Target, Holo from Actinomycetes (possibly one domain of the protein): MTQQTTAPIDVIKEWILGKHEDRTDVAADEDLIENRLVDSLSFVEFVFLIEETAGVEIDLDNLDINDVRTLDAIEKRFLAG

Starting antibody Fv: VH: QVQLQESGPGLVKPSETLSLTCTVSGFSVSNYALHWVRQAPGKGLEWLGVIRRTLNTKYNTPFTSRLTISVDTSKNQFSLKLSSVTAADTAVYYCARASLLAIDHWGQGTLVTVSS VL: EIVLTQSPDFQSVTPKEKVTITCRASQSLSLKLHWYQQKPDQSPKLLIKHVSTLESGIPSRFSGSGSGTDFTLTINSLEAEDAATYYCQQSRKYPATFGQGTKLEIK

Folding the sequences together gives this model.
């Protein structure tokens, strides 16, 4: 039986949900920063998760926060190919 | 609990291909970046390469022509092939997992000796 | 390639003393520096990730600090079991690189 891989965006979503036990879902256009799903304590780990998942290098010093503000933005900026 | 275990021949002849398999438990190979690192006797750690979740690989510069890292998701294993070995490739070989860019779990290591 | 230079290469230390090991990088690491402990005939073990985050299960006598190109591993009250070789490692750029190692022995 073949195994299945978790879609890259779902890896990020599951990490967010793992930090917020009272949540069952995160909408793709939901603002992760404004809604405090990712805060200053978790932001560095969040960016490193995106970097690891996408297989790209991310320079924290030059990152546009709007590229990581929603699951849709992350997928479009880092996971589309 | 997370475990990684290297397996393969302990002795390889010069010019042949070194082939190792890492069998893992406690996680899926498809969900993590997977590394190979080696250590020559009495020497420091040398990073060989990585296969990432995207199945993209990166290899340390001296090994780009000889090294292949691959994953077998159906067996929950990943592997290393290093072709055209010489005595300089004698080392303990470690498979390892990274999370959030840090290597958080290492195999026990396996000694591979390249000798006639 | 990012070169990591550790200091000292070797240190003979007395139990209960504070030990400091440094790692200097040839380029800024943006928090992508990690510390490993390797005891004789064992595989490396992650101690500290992302400069200062202590890995689960690691004693609190270990701490990490630094920024940019200069990083420090501190053992605040050395235990005999801490005799080992310590490596820094960067994940800022491929190829990943390790420092040359710092060996600690007990006096």
């Amino acid at each position: 039986m073949t195994q299945q891989t978790t879609a890259p965006i779902d890896v990020i979503k599951e990490w967010i949900l793992g930090k917020h036990e009272d949540r069952t879902d995160v909408a793709a256009d939901e603002d992760l920063i404004e809604n405090r799903l990712v805060d200053s304590l978790s932001f560095v780990e969040f960016v490193f998760l995106i970097e690891e998942t996408a297989g790209v290098e991310i320079d924290l010093d030059n990152l546009d926060i709007n590229d990581v503000r929603t699951l849709d933005a992350i997928e479009k900026r880092f996971l589309a190919g | 609990q997370v475990q990684l275990q290297e397996s393969g021949p302990g002795l390889v002849k010069p010019s042949e291909t070194l082939s190792l398999t890492c069998t893992v438990s406690g996680f899926s190979v498809s969900n993590y970046a997977l590394h190979w690192v080696r250590q020559a006797p009495g020497k420091g750690l040398e990073w060989l390469g990585v296969i990432r979740r995207t199945l993209n690989t990166k290899y340390n510069t001296p090994f780009t022509s000889r090294l292949t890292i691959s994953v077998d998701t159906s067996k929950n294993q990943f592997s290393l092939k290093l072709s055209s070995v010489t005595a300089a490739d004698t080392a303990v070989y470690y498979c390892a997992r990274a999370s959030l860019l840090a290597i958080d779990h290492w195999g026990q290591g396996t000694l591979v000796t390249v000798s006639s | 390639e990012i070169v990591l230079t550790q200091s000292p290469d070797f240190q003979s230390v007395t139990p209960k003393e504070k030990v400091t090991i440094t790692c200097r990088a040839s380029q800024s690491l943006s928090l992508k520096l990690h510390w490993y402990q390797q005891k004789p005939d064992q595989s490396p073990k992650l101690l500290i990730k992302h400069v200062s985050t202590l890995e689960s299960g690691i004693p609190s006598r270990f701490s990490g600090s630094g920024s940019g190109t200069d990083f420090t591993l501190t053992i605040n009250s050395l235990e005999a079991e801490d005799a080992a070789t310590y490596y820094c490692q960067q994940s800022r750029k491929y190829p990943a690189t390790f420092g040359q190692g710092t060996k600690l022995e007990i006096k």

The site centers on a target helix that carries the hydrophobic V44, F48 and L49 among the acidic E45, E51 and E52, then gives way to a loop at G55. In the starting design, heavy-chain L100 and L101 lie against this helix, light-chain K32 and H50 meet target F48, and heavy-chain R52 reaches the loop. Residues are numbered sequentially along each chain, not by an antibody scheme. All structures and binding changes here are computed predictions, not experimental observations.

The starting design is the current lead until a candidate outranks it. The first candidate, light-chain L31P in CDR-L1, gives a predicted loss. The leucine rests against target V44, while the proline variant cannot be placed reliably on the target. Proline restricts the backbone and may distort this loop.

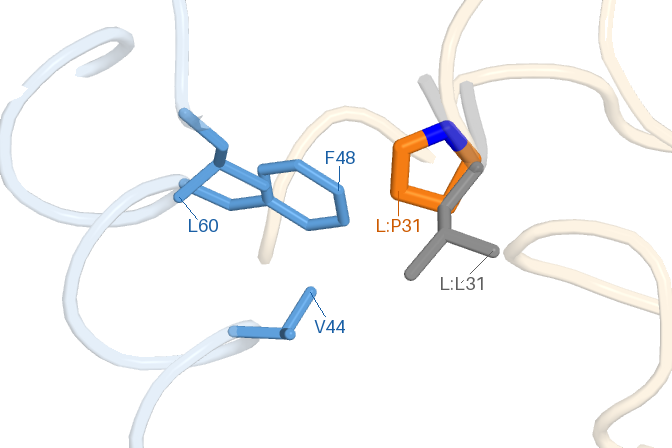
Light-chain L31P is shown with target V44, F48 and L60, with the old side chain in gray, the new one in orange and target residues in blue. Each close-up shows one of several predicted models, with close polar atoms joined by dashes; some don't hold up in repeat predictions, and the text doesn't count them.

Heavy-chain S99E, in CDR-H3, also comes out as a predicted loss. Serine only grazes target E52, and no dependable binding geometry emerges for glutamate. Repulsion between neighboring carboxylates is a plausible cause.

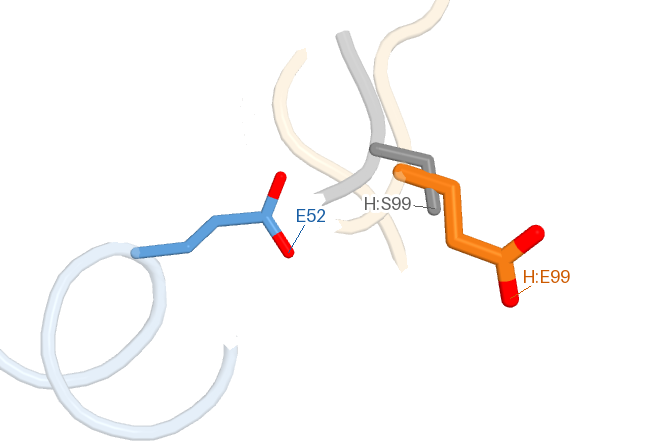
Heavy-chain S99E is shown beside target E52.

In CDR-H1, the replacement heavy-chain N31L leads to a predicted loss. Asparagine makes only marginal contact with target T6, and the leucine variant's placement is uncertain, so the contacts do not explain the result.

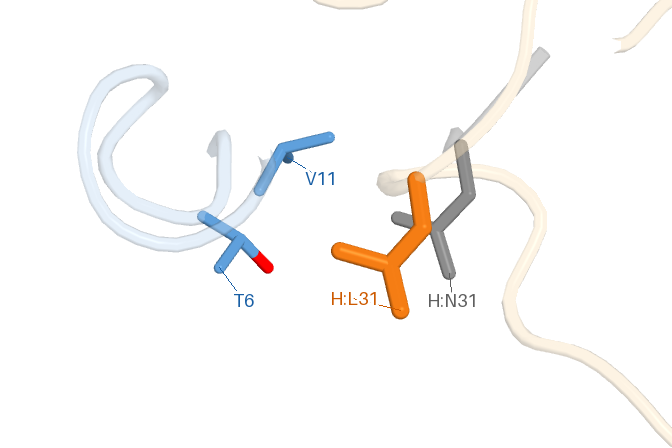
Heavy-chain N31L is shown with target T6 and V11.

Heavy-chain L101N, in CDR-H3, brings a predicted loss. Leucine lies against target F48, E51 and E52, whereas asparagine yields no trustworthy model of the complex. The two side chains are similar in size, but a polar amide is probably a poor partner for an aromatic ring and the nonpolar stems of the glutamates.

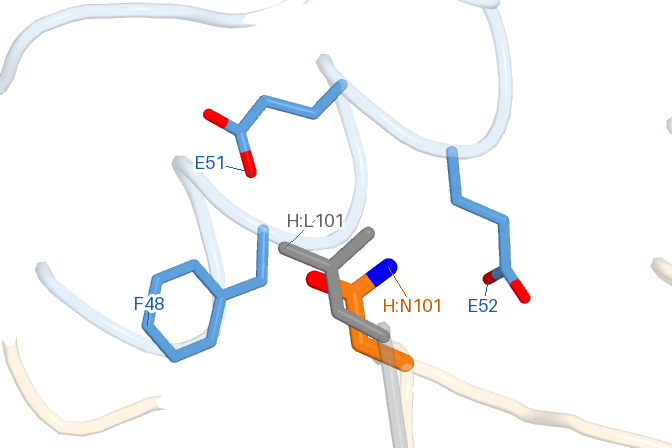
Heavy-chain L101N is shown with target F48, E51 and E52.

With heavy-chain S99H, the result is a predicted gain. Histidine, like serine, only brushes target E52, but nearby heavy-chain L101 adds a backbone hydrogen bond to that glutamate. The ring may help indirectly, by settling CDR-H3 into a shape that presents its backbone to the target. This candidate becomes the current lead.

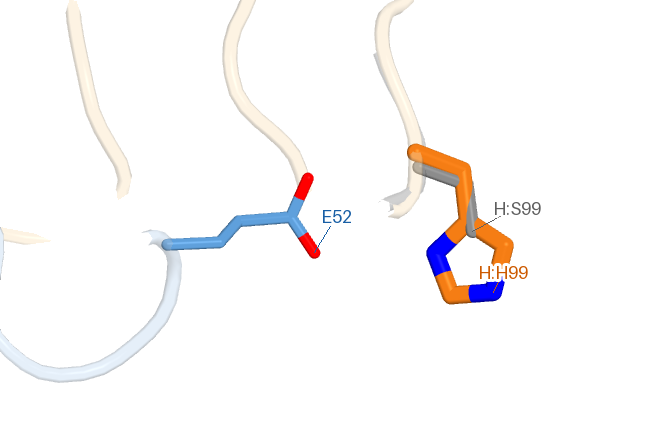
Heavy-chain S99H is shown beside target E52.

Light-chain H50R, in CDR-L2, is a predicted loss against that lead. Arginine keeps histidine's contact with target F48 and adds a salt bridge to target E45, while light-chain Y94 gains a backbone hydrogen bond to target E57. However, the backbone bond from heavy-chain L101 to target E52 disappears, as does a salt bridge between light-chain R92 and target E57. An attractive local charge pair appears to cost more elsewhere than it earns.

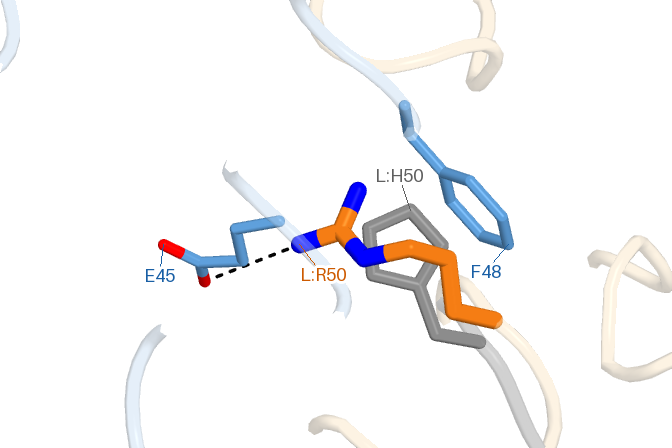
Light-chain H50R is shown with target E45 and F48.

The next candidate carries heavy-chain R53V in CDR-H2 and shows a large predicted gain. In the current lead, arginine hydrogen-bonds to the backbone of target T6. Valine instead nestles against target P8, V11 and T53, and the antibody shifts on the target. Heavy-chain A33 now meets target E52, heavy-chain T54 meets target P8 and light-chain K93 meets target E57, while light-chain L31 leaves target V44.

A compact hydrophobic side chain probably suits this largely nonpolar patch better than a long, charged one, and may let neighboring loops approach. The current lead now carries heavy-chain S99H and R53V.

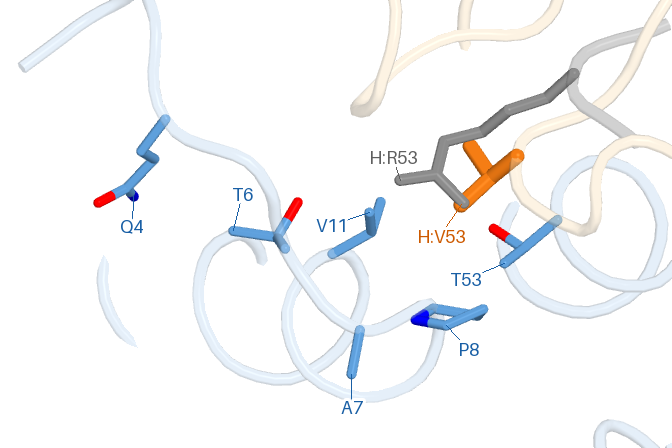
Heavy-chain R53V is shown with target Q4, T6, A7, P8, V11 and T53.

Back in CDR-H3, heavy-chain A102R produces a large predicted loss. Alanine scarcely reaches target E52, and the arginine variant has no reliable bound arrangement. Although a positive charge might seem to complement the glutamate, there may be no room for so large a side chain in this part of the loop.

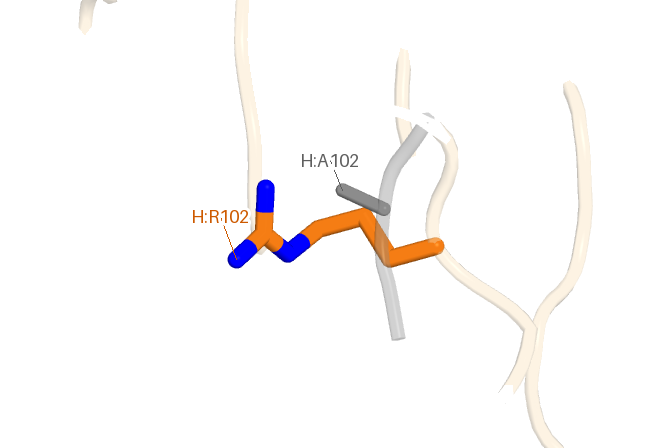
Heavy-chain A102R is laid onto the earlier design's pose, with no target residue close enough to be drawn.

For heavy-chain H99N, the predicted loss is large. In the current lead, histidine makes a backbone hydrogen bond to target E52, and asparagine preserves it. The contacts therefore leave the difference unexplained, though the ring's bulk may support the loop in a way that the smaller amide cannot.

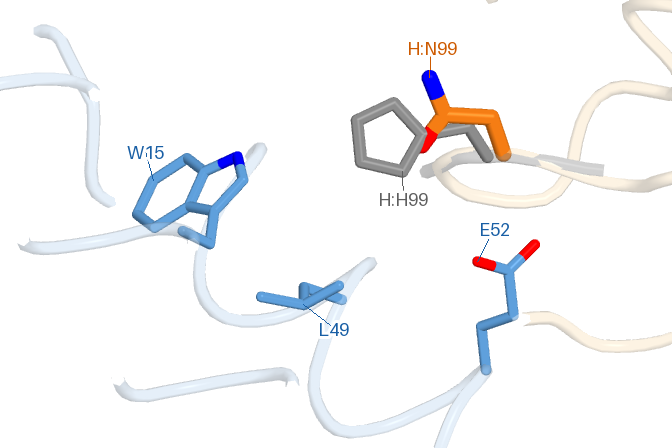
Heavy-chain H99N is shown with target W15, L49 and E52.

Heavy-chain H99K likewise gives a large predicted loss. The backbone bond to target E52 gives way to a glancing contact, and heavy-chain R52 loses its hydrogen bond to the backbone of target G55. Positive charge near the glutamate is evidently not enough. Taken together, the serine, glutamate, asparagine and lysine results suggest that this position depends on histidine's particular shape.

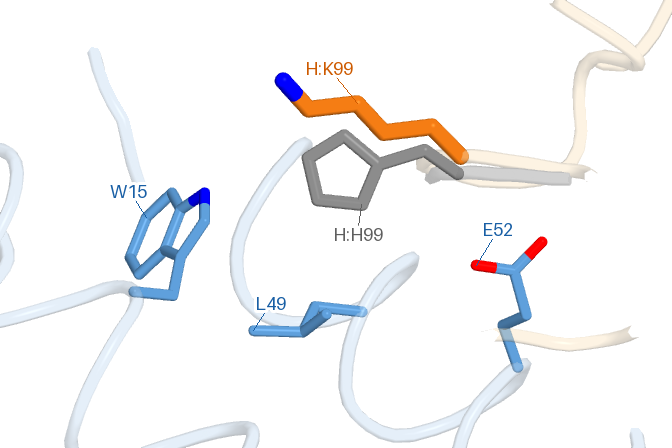
Heavy-chain H99K is shown with target W15, L49 and E52.

One candidate pairs heavy-chain R52L in CDR-H2 with heavy-chain A98S in CDR-H3, for a predicted gain. Arginine lies against target G55 and bonds to its backbone, whereas leucine only skims target E52 through G55. At heavy-chain position 98, serine's hydroxyl turns alanine's faint contact with target E52 into a hydrogen bond.

Elsewhere, light-chain R92 and Y94 settle against target E57 and G55, respectively. Heavy-chain H99 loses its backbone bond to target E52, heavy-chain L101 leaves target E51, and light-chain K32 loses its bond to the backbone of target I58. The serine bond is a tempting explanation, but neither replacement is tested alone, so the credit belongs to the pair. Both pass into the current lead.

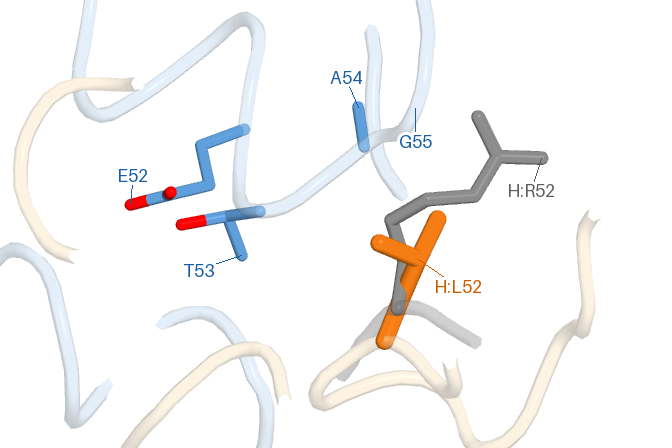
Heavy-chain R52L is shown with target E52, T53, A54 and G55.

Heavy-chain S30T, in CDR-H1, leaves predicted binding about the same. Serine lightly touches target T5, T6 and V11, and threonine is just as loosely engaged with target Q4, T5 and V11. Heavy-chain L55 also loses its contact with target Q4. An extra methyl group seems to matter little at this edge of the site, and the replacement is not kept.

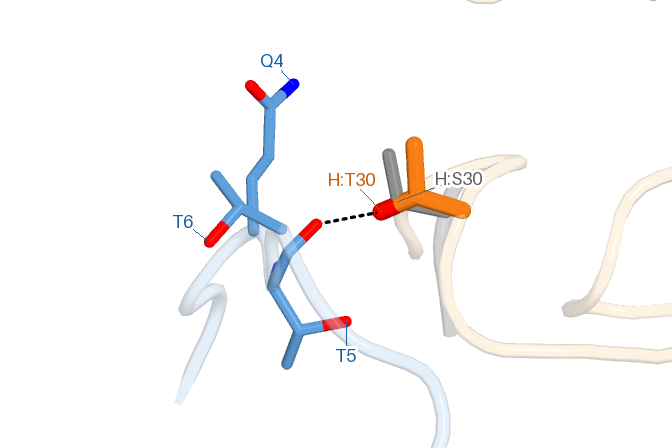
Heavy-chain S30T is shown with target Q4, T5 and T6.

In CDR-L3, light-chain R92H is predicted to be roughly neutral. Both side chains lie against target E57, but histidine offers a hydrogen bond in place of arginine's salt bridge. Heavy-chain L101 also regains contact with target E51. Either polar partner appears to serve, and the current lead retains arginine.

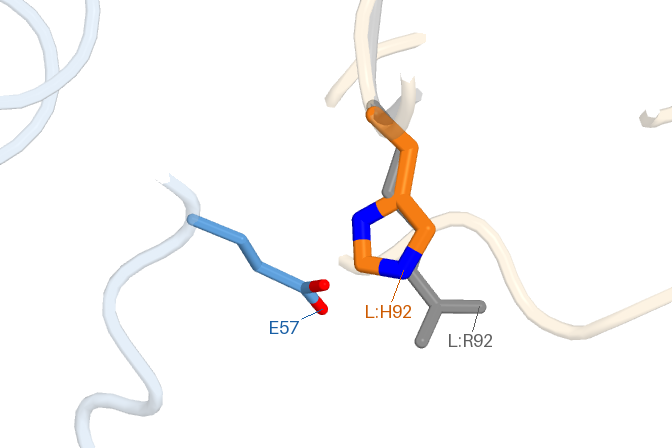
Light-chain R92H is shown beside target E57.

Heavy-chain L52D results in a predicted loss. Aspartate sits more closely against target G55 than leucine does. Heavy-chain V53 gains contact with target T53, heavy-chain K58 bonds to the backbone of target G55, and heavy-chain H99 recovers its backbone bond to target E52. In exchange, packing is lost between heavy-chain L55 and target Q4, light-chain R92 and target E57, and light-chain Y94 and target G55. That lost packing, or the cost of bringing a carboxylate to an acidic surface, may outweigh the new bonds.

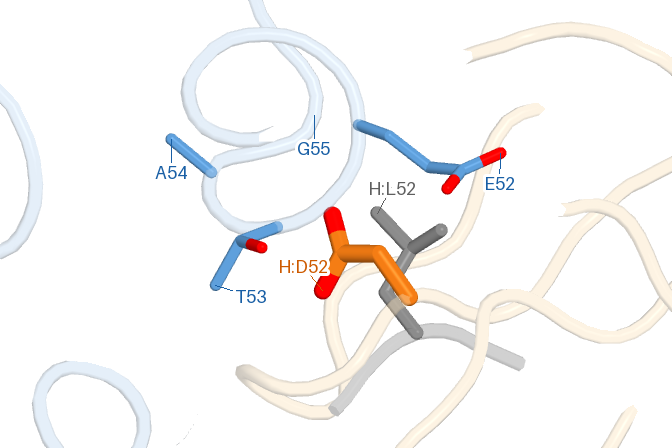
Heavy-chain L52D is shown with target E52, T53, A54 and G55.

Light-chain L31G makes no appreciable difference to predicted binding. In the current lead, leucine rests on target F48, which glycine hardly reaches. Heavy-chain K58 gains packing against target G55 and a hydrogen bond to its backbone, while heavy-chain L55 leaves target Q4. The leucine thus seems dispensable, which suggests that proline's earlier predicted loss reflects backbone strain, although the two replacements are made in different leads. Glycine is not carried forward.

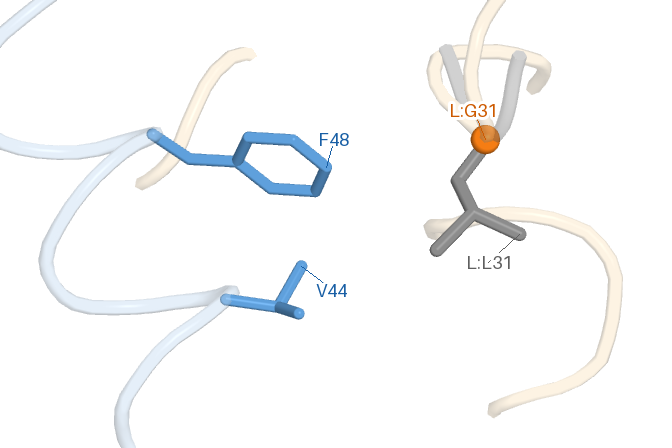
Light-chain L31G is shown with target V44 and F48.

The best design overall combines heavy-chain R52L, R53V, A98S and S99H with an unchanged light chain. It shows a large predicted gain over the start, and its interface is modelled with confidence.

Its sequence is: VH: QVQLQESGPGLVKPSETLSLTCTVSGFSVSNYALHWVRQAPGKGLEWLGVILVTLNTKYNTPFTSRLTISVDTSKNQFSLKLSSVTAADTAVYYCARSHLLAIDHWGQGTLVTVSS VL: EIVLTQSPDFQSVTPKEKVTITCRASQSLSLKLHWYQQKPDQSPKLLIKHVSTLESGIPSRFSGSGSGTDFTLTINSLEAEDAATYYCQQSRKYPATFGQGTKLEIK

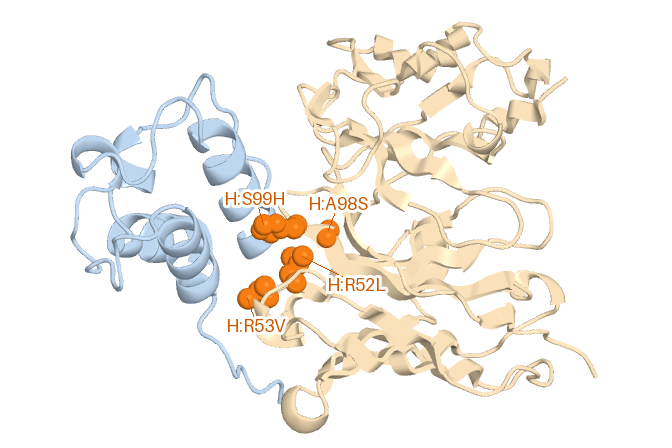
The whole final complex is shown with the target in pale blue, the antibody in pale orange and the side chains that differ from the start as orange spheres.

Against this target, the predictions favor hydrophobic packing around a hydrogen-bonded target E52. That glutamate is held by the hydroxyl of heavy-chain S98 and the backbone of heavy-chain L100 and L101, while the two leucine side chains cover target E45, F48 and L49. Histidine is the preferred residue among those tried at heavy-chain position 99. Heavy-chain position 53 favors a compact hydrophobe such as valine against target P8 and V11, and leucine at heavy-chain position 52 is favored in combination with serine at 98.

On the other side of the site, light-chain K32 and H50 flank target F48, and the lysine also pairs with target E51. Light-chain position 92 accepts either arginine or histidine as a partner for target E57. There is also some latitude at heavy-chain position 30 and light-chain position 31.

The predictions argue against acidic residues at heavy-chain positions 52 and 99, a polar amide at heavy-chain 101, leucine at heavy-chain 31 and proline at light-chain 31. They also discourage adding positive charge merely because the site is acidic: lysine at heavy-chain 99 and arginine at heavy-chain 102 or light-chain 50 all bring predicted losses.